Mutations in a minibinder against a Clostridium CXXX repeat peptide modification system protein

The surface that the binder covers is a largely helical patch on a CXXX repeat peptide modification system protein from Clostridium, with alanines and leucines flanked by charged side chains. All structures and binding outcomes described here are predicted rather than measured.

Target sequence: MLGVLKVFKEKLGNLKLNEREEILMLLERKWALEELMDALDSQPYSDEEKKDLHIRIVADLEKNQVAYKKWMSDITEKYHWKIGDEARCKIDFNTSEIFIVQQSE

Starting binder, 81 residues: MSREERELYEKLVPAIFEIVRSLSDEAIRELFKSEELKEAFREIEKILGPESARSLQYIFIAFANLKLGYPSFEPLYRALN

Predicted structure:
Amino acid sequence: MLGVLKVFKEKLGNLKLNEREEILMLLERKWALEELMDALDSQPYSDEEKKDLHIRIVADLEKNQVAYKKWMSDITEKYHWKIGDEARCKIDFNTSEIFIVQQSE
Amino acid sequence: MSREERELYEKLVPAIFEIVRSLSDEAIRELFKSEELKEAFREIEKILGPESARSLQYIFIAFANLKLGYPSFEPLYRALN
């Protein structure tokens, strides 16, 4: 098991620039909100203020997830791609290529 | 990152929080349009590297968006880039 691991990439296609930019903004917003939430814990705010900000950050993360799901649904419908496990779907932001990555034994 | 660089990064995070918390909404919008803020992030990139500068920039944009009620990253992101 641990000694043999192969990674297979199946290219699904290329995103247009606007499609790539849309998903890039969604991913960066997710990462930044997560960093903001982590950084909030060490700030000298009251417990009530931290709770309020945390609720607002989580709400924004939820809206971002809805937008990501919509983007994924729209893109797969537009191009007729089969993306079963979104966690295996990867985007190369330099080339605008989108693939499914699988590991086999 | 060196110990000194990590310490600088960790001081910049609360500074960003204080800037966003203390400024009016209009002052935040004007700050994001300023050349001074763009230059500050260029200097941060020189000192801390591109990954740390990007992280601080995105924390700044995320908190500013939260305060301003903006639904998208793009307006403030484009203002800086």

At the start, binder helix 1 places F17 against target L36, A39, L40, Q43 and Y45. Helix 4 lays Y58, I59, A62, F63 and L66 across the patch, and helix 5 reaches the stretch from target E21 to A32. Each mutant is made from, and compared with, the best design so far, called the template. Mutated positions always belong to the binder.

Carrying F to K at position 73, the binder is predicted to engage the target more strongly than the template does. In helix 5, F73 lies against target E28, R29 and A32, whereas K73 only grazes R29. Binder Y58 also loses its hydrogen bond and packing with target E28. These losses do not explain the gain. The mutant becomes the template.

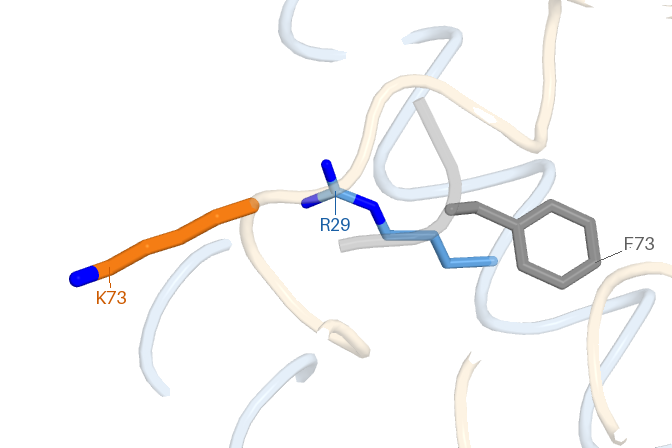
F to K at position 73 near target R29, with the old binder overlaid on the new pose, the old side chain gray, the new one orange and target residues blue. Dashes in these pictures mark polar contacts in a single prediction; the text follows the consensus of the predictions, so the two can differ.

For R to Y at position 21, Y to M at position 77 and R to Y at position 78, the predicted change in binding is a large decrease. In helix 1, Y21 trades a salt bridge to target E49 for a hydrogen bond and packing. In helix 5, M77 gives up contact with target R29 and A32, and Y78 loses a salt bridge to target E28. Removing two charge pairs is plausibly costly, although no mutation is tested alone.

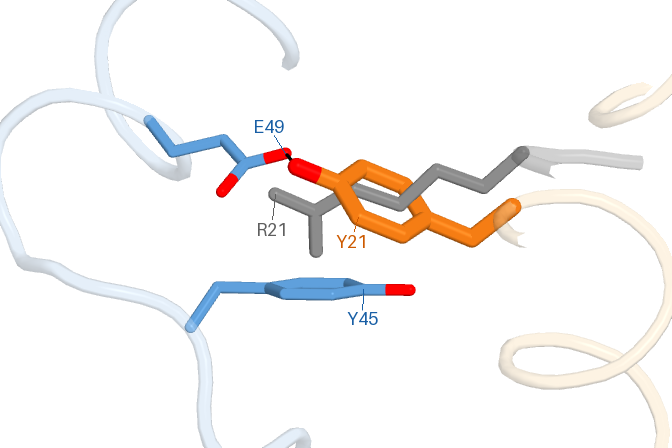
R to Y at position 21, with target Y45 and E49.

With F to G at position 17 and K to Q at position 73, modelled binding is essentially unaffected. Glycine loses all of the ring's contacts, and binder R21 parts from target Y45 and E49, while Q73 brushes target R29 as lysine does. New packing of binder V13, S55 and I61 against target Q43, E35 and A32, respectively, may compensate. The template is kept.

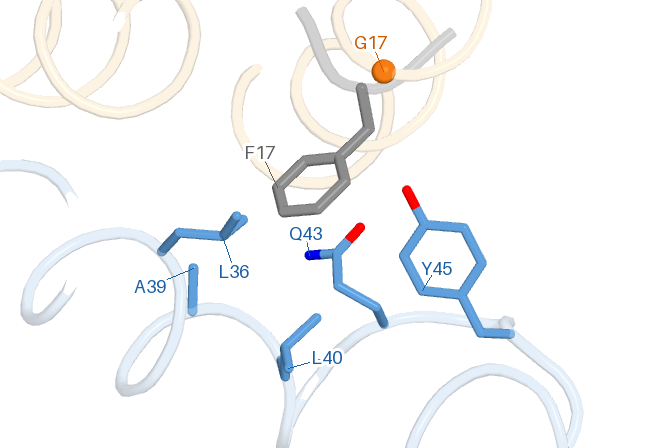
F to G at position 17, with target L36, A39, L40, Q43 and Y45.

As for Y to R at position 58, the binder ends up with weaker predicted binding. The tyrosine in helix 4 rests on target W31, A32 and E35. Arginine forms a salt bridge with E35 but packs only against A32, and binder I59 loses target L36 and A39. In this template, the charge pair apparently does not repay the lost packing.

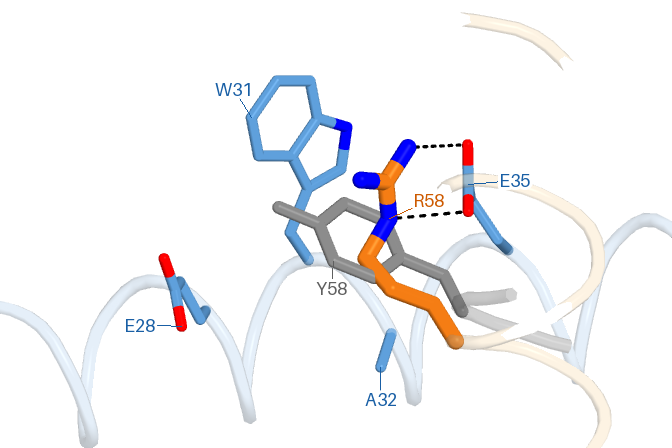
Y to R at position 58, with target E28, W31, A32 and E35.

Against the template, F to W at position 17, S to N at position 55 and A to V at position 62 are predicted to make a far poorer binder. In the template, F17 fills the site around target L40, S55 hydrogen bonds to target E35, and A62 sits against target A32, L33 and L36. All three replacements are larger, so crowding is possible, but the mutant cannot be placed reliably and its contacts are unknown.

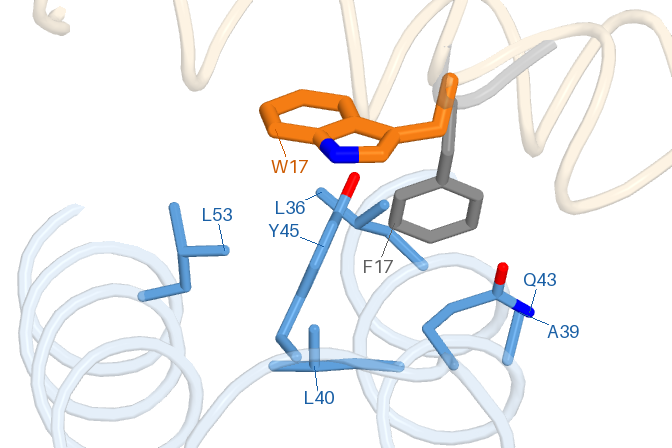
F to W at position 17, overlaid on the earlier pose, with target L36, A39, L40, Q43, Y45 and L53.

Carrying S to E at position 72, the binder forms a predicted interaction that roughly matches the template's. A backbone hydrogen bond from this helix 5 position to target R29 gives way to glancing contacts with target R29 and K63. Binder R78 gains a salt bridge to target E21, which may offset the loss. The mutation is not retained.

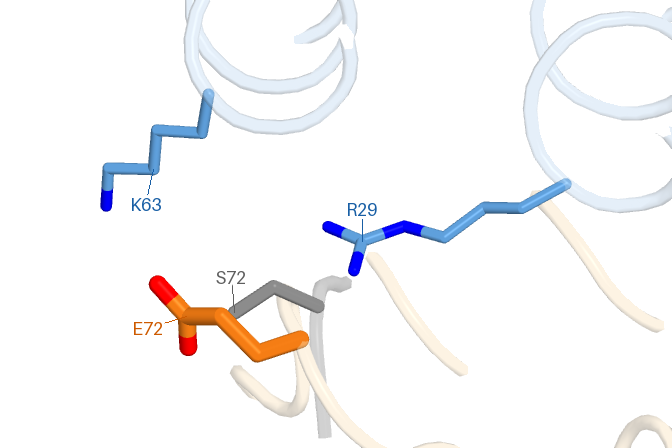
S to E at position 72, with target R29 and K63.

For P to R at position 71 and S to Q at position 72, the computed change in binding is negligible. Loop position 71 has no stable target contact with either side chain. Q72 loses the backbone hydrogen bond to target R29, and binder R78 again pairs with target E21, suggesting a similar even exchange. The template stays.

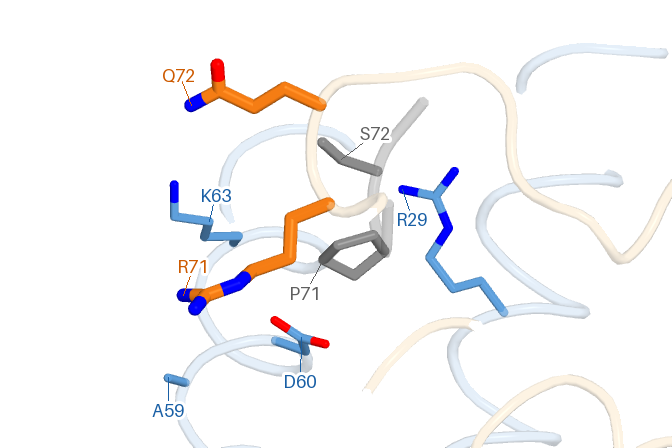
P to R at position 71 and S to Q at position 72, with target R29, A59, D60 and K63.

With F to H at position 63 and Y to E at position 70, predicted binding improves. In helix 4, histidine meets target L36 and L53 just as phenylalanine does, and loop position 70 makes no lasting contact before or after. The site thus accepts a smaller, more polar ring, but the contacts neither explain the gain nor assign it to one mutation. Both enter the template.

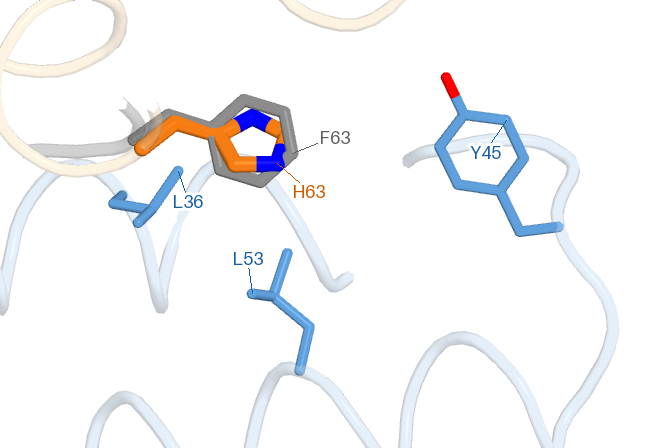
F to H at position 63, with target L36, Y45 and L53.

As for E to D at position 18, L to F at position 76 and R to E at position 78, the binder is expected to bind far worse. In the template, E18 and R78 lightly touch target Y45 and E21, respectively, and L76 leans on target R29. The mutant has no dependable modelled placement, so crowding by F76 and repulsion between E78 and the target's glutamates remain conjectures.

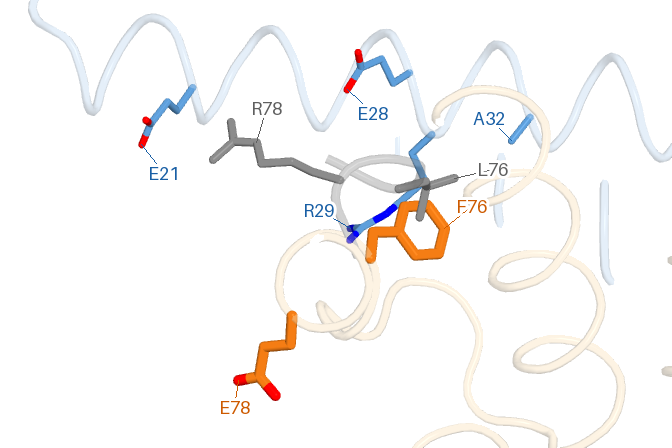
L to F at position 76 and R to E at position 78, with target E21, E28, R29 and A32.

Against the template, K to F at position 73 is predicted to leave a much poorer binder. Lysine has no stable target contact here, while the restored ring again covers target E28, R29 and A32, and the binder shifts on the target. The shift may disturb the fit elsewhere, but the added contacts themselves do not explain the loss.

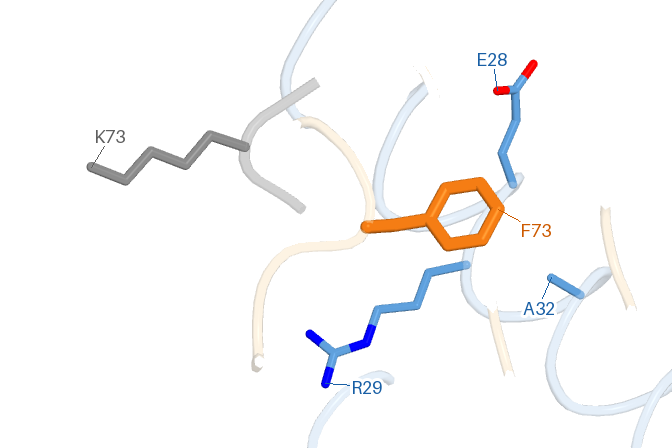
K to F at position 73, with target E28, R29 and A32 and the old binder overlaid on the new pose.

Carrying A to W at position 62, the binder forms a far weaker predicted interaction than the template. The alanine methyl group nestles among target A32, L33 and L36, and with tryptophan no reliable binding arrangement emerges. The helices probably approach too closely here to admit an indole ring.

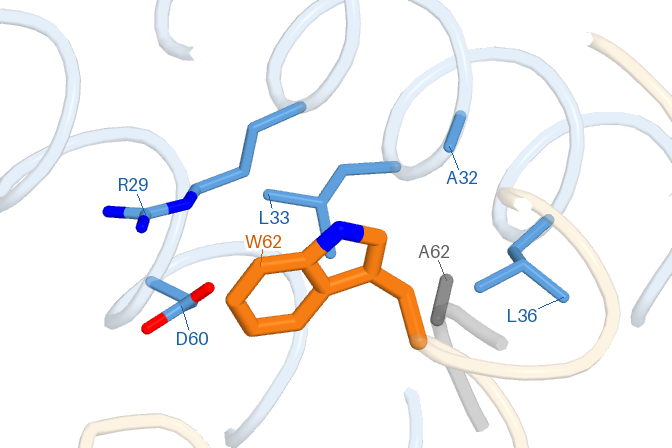
A to W at position 62, with target R29, A32, L33, L36 and D60.

For E to Y at position 18 and I to S at position 59, the modelled change in binding is a steep decrease. Position 18 only skims target Y45 with either residue. I59 packs against target E35, L36 and A39, and serine no longer reaches A39. A small polar group on this mostly nonpolar surface is the likelier cause, though the two mutations are not separated.

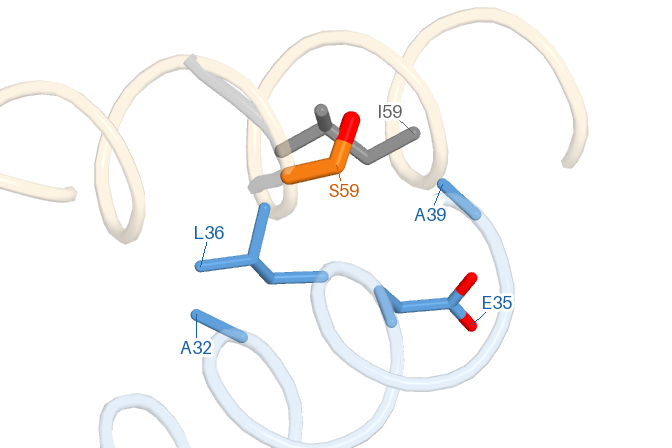
I to S at position 59, with target A32, E35, L36 and A39.

With S to T at position 2, Y to R at position 58 and K to F at position 73, computed binding improves, and all three pass into the template. Position 2, in a loop, has no stable target contact. R58 keeps the tyrosine's packing against target W31, A32 and E35 and adds a salt bridge to target E28. F73 regains target E28, R29 and A32, and binder Y77 picks up target M25. R58 and F73 each weaken predicted binding when introduced alone, so they may depend on each other, perhaps because the ring favors a pose in which arginine both packs and pairs. A contribution from T2 cannot be excluded.

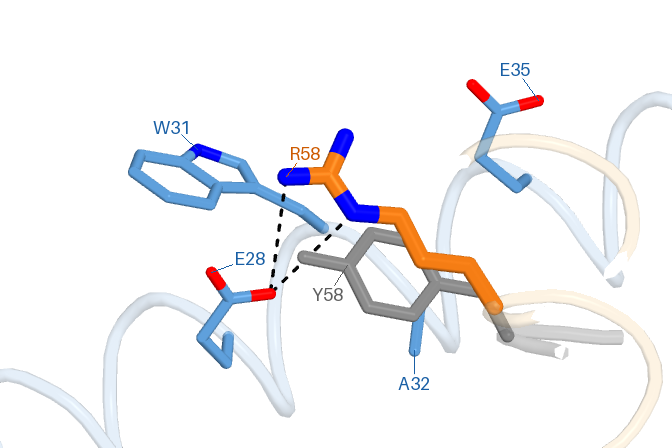
Y to R at position 58, with target E28, W31, A32 and E35.

As for Y to F at position 9, the binder is predicted to bind about as well as before. Neither ring at this helix 1 position holds a contact with the target, so the hydroxyl appears dispensable. Binder R21 loses a hydrogen bond to target Y45 at no evident cost. The template is unchanged.

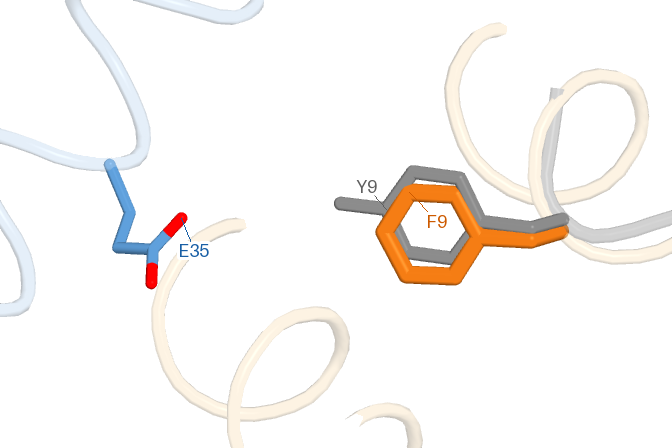
Y to F at position 9, with target E35.

Against the template, P to F at position 14, A to P at position 62 and E to Q at position 74 are predicted to give a poorer binder. Where P14 grazes target Q43, F14 packs against target P44 and Y45, and binder E18 gains a hydrogen bond to Y45. However, P62 loses target L33 and may distort helix 4, and Q74 loses target M25. Binder R58 switches its salt bridge from target E28 to E35, and binder F73 also leaves E28. These losses seem to outweigh the gains in helix 1.

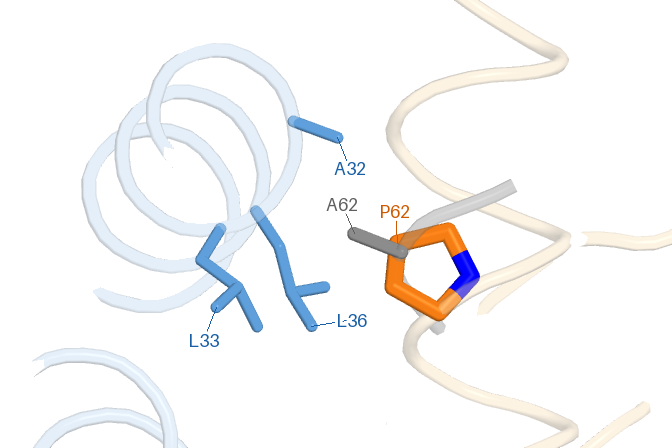
A to P at position 62, with target A32, L33 and L36.

Carrying R to H at position 21, A to V at position 62 and F to Y at position 73, the binder forms a much weaker modelled interaction. H21 still touches target Y45 but loses the hydrogen bond to it and the salt bridge to target E49. V62 exchanges target L36 for R29, and Y73 leaves target E28 and A32 to hydrogen bond with the backbone of target M25. Binder R58 pairs with target E35 instead of E28 and loses packing against W31 and E35. Any of the three mutations could contribute.

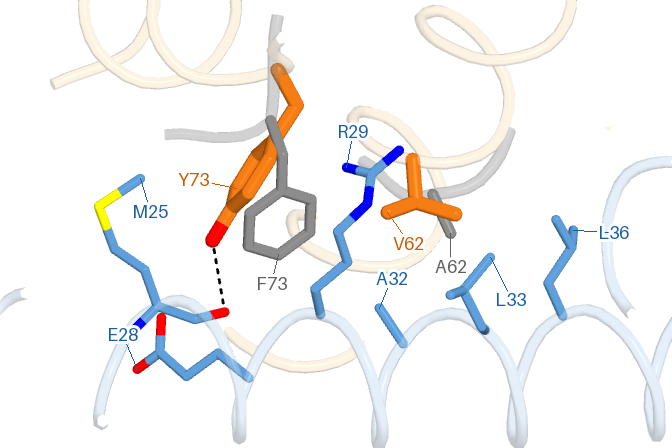
F to Y at position 73 and A to V at position 62, with target M25, E28, R29, A32, L33 and L36.

For K to R at position 67 and F to K at position 73, the predicted change in binding is a large decrease. Position 67 in helix 4 loses only a marginal contact with target R56, whereas K73 loses all of the ring's packing. Binder R58 gains a salt bridge to target E35 but stops packing against it and W31, and binder R21 loses its hydrogen bond to target Y45. This fits the idea that F73 supports R58, although R67 may share responsibility.

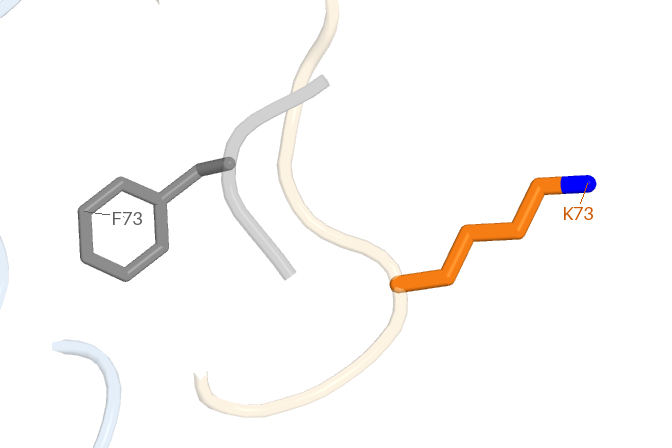
F to K at position 73, with the old binder overlaid on the new pose and no target residue near enough to draw.

With E to K at position 10, H to L at position 63 and A to N at position 79, predicted binding is little affected. Positions 10 and 79, in helices 1 and 5, make no stable target contact. L63 keeps target L36 but not L53, binder L66 gains target L36, and binder R21 loses its hydrogen bond to target Y45. The changes appear to balance, and the template is kept.

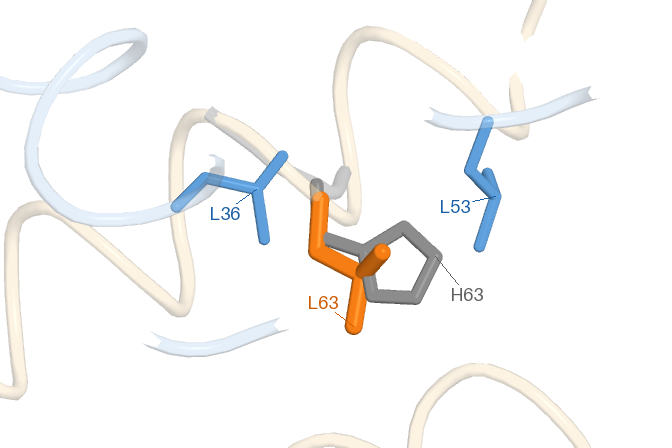
H to L at position 63, with target L36 and L53.

The best design carries S to T at position 2, Y to R at position 58, F to H at position 63 and Y to E at position 70, with the original F73 restored. It is predicted to bind far better than the starting binder, and its interface is modelled with confidence.

Final sequence: MTREERELYEKLVPAIFEIVRSLSDEAIRELFKSEELKEAFREIEKILGPESARSLQRIFIAHANLKLGEPSFEPLYRALN

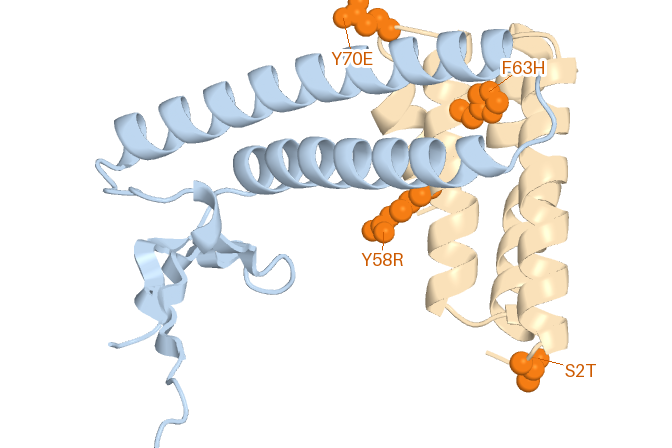
The final complex, with the target pale blue, the binder pale orange and side chains that differ from the start as orange spheres.

The predictions favor a binder whose helix 4 fits closely over target A32, L33 and L36, with a small alanine at position 62 and a nonpolar isoleucine at 59. Binder H63 meets target L36 and L53, though leucine seems tolerated there, and binder L66 covers target L33, R56, I57 and D60. Arginine at 58 is favored in company with phenylalanine at 73, where it both packs and pairs with target E28. With tyrosine at 58, lysine is preferred to phenylalanine at 73.

Around this center, the favored design pairs binder R21 and R78 with target E49 and E21, and hydrogen bonds binder S55 and N65 to target E35 and R29. Binder F17 packs broadly, yet one mutant loses it without predicted cost. The predictions argue against tryptophan at 62 and against separating R58 from F73. On the less direct evidence of combined mutations, they also disfavor valine or proline at 62, serine at 59, and replacing the arginines that face the target's glutamates.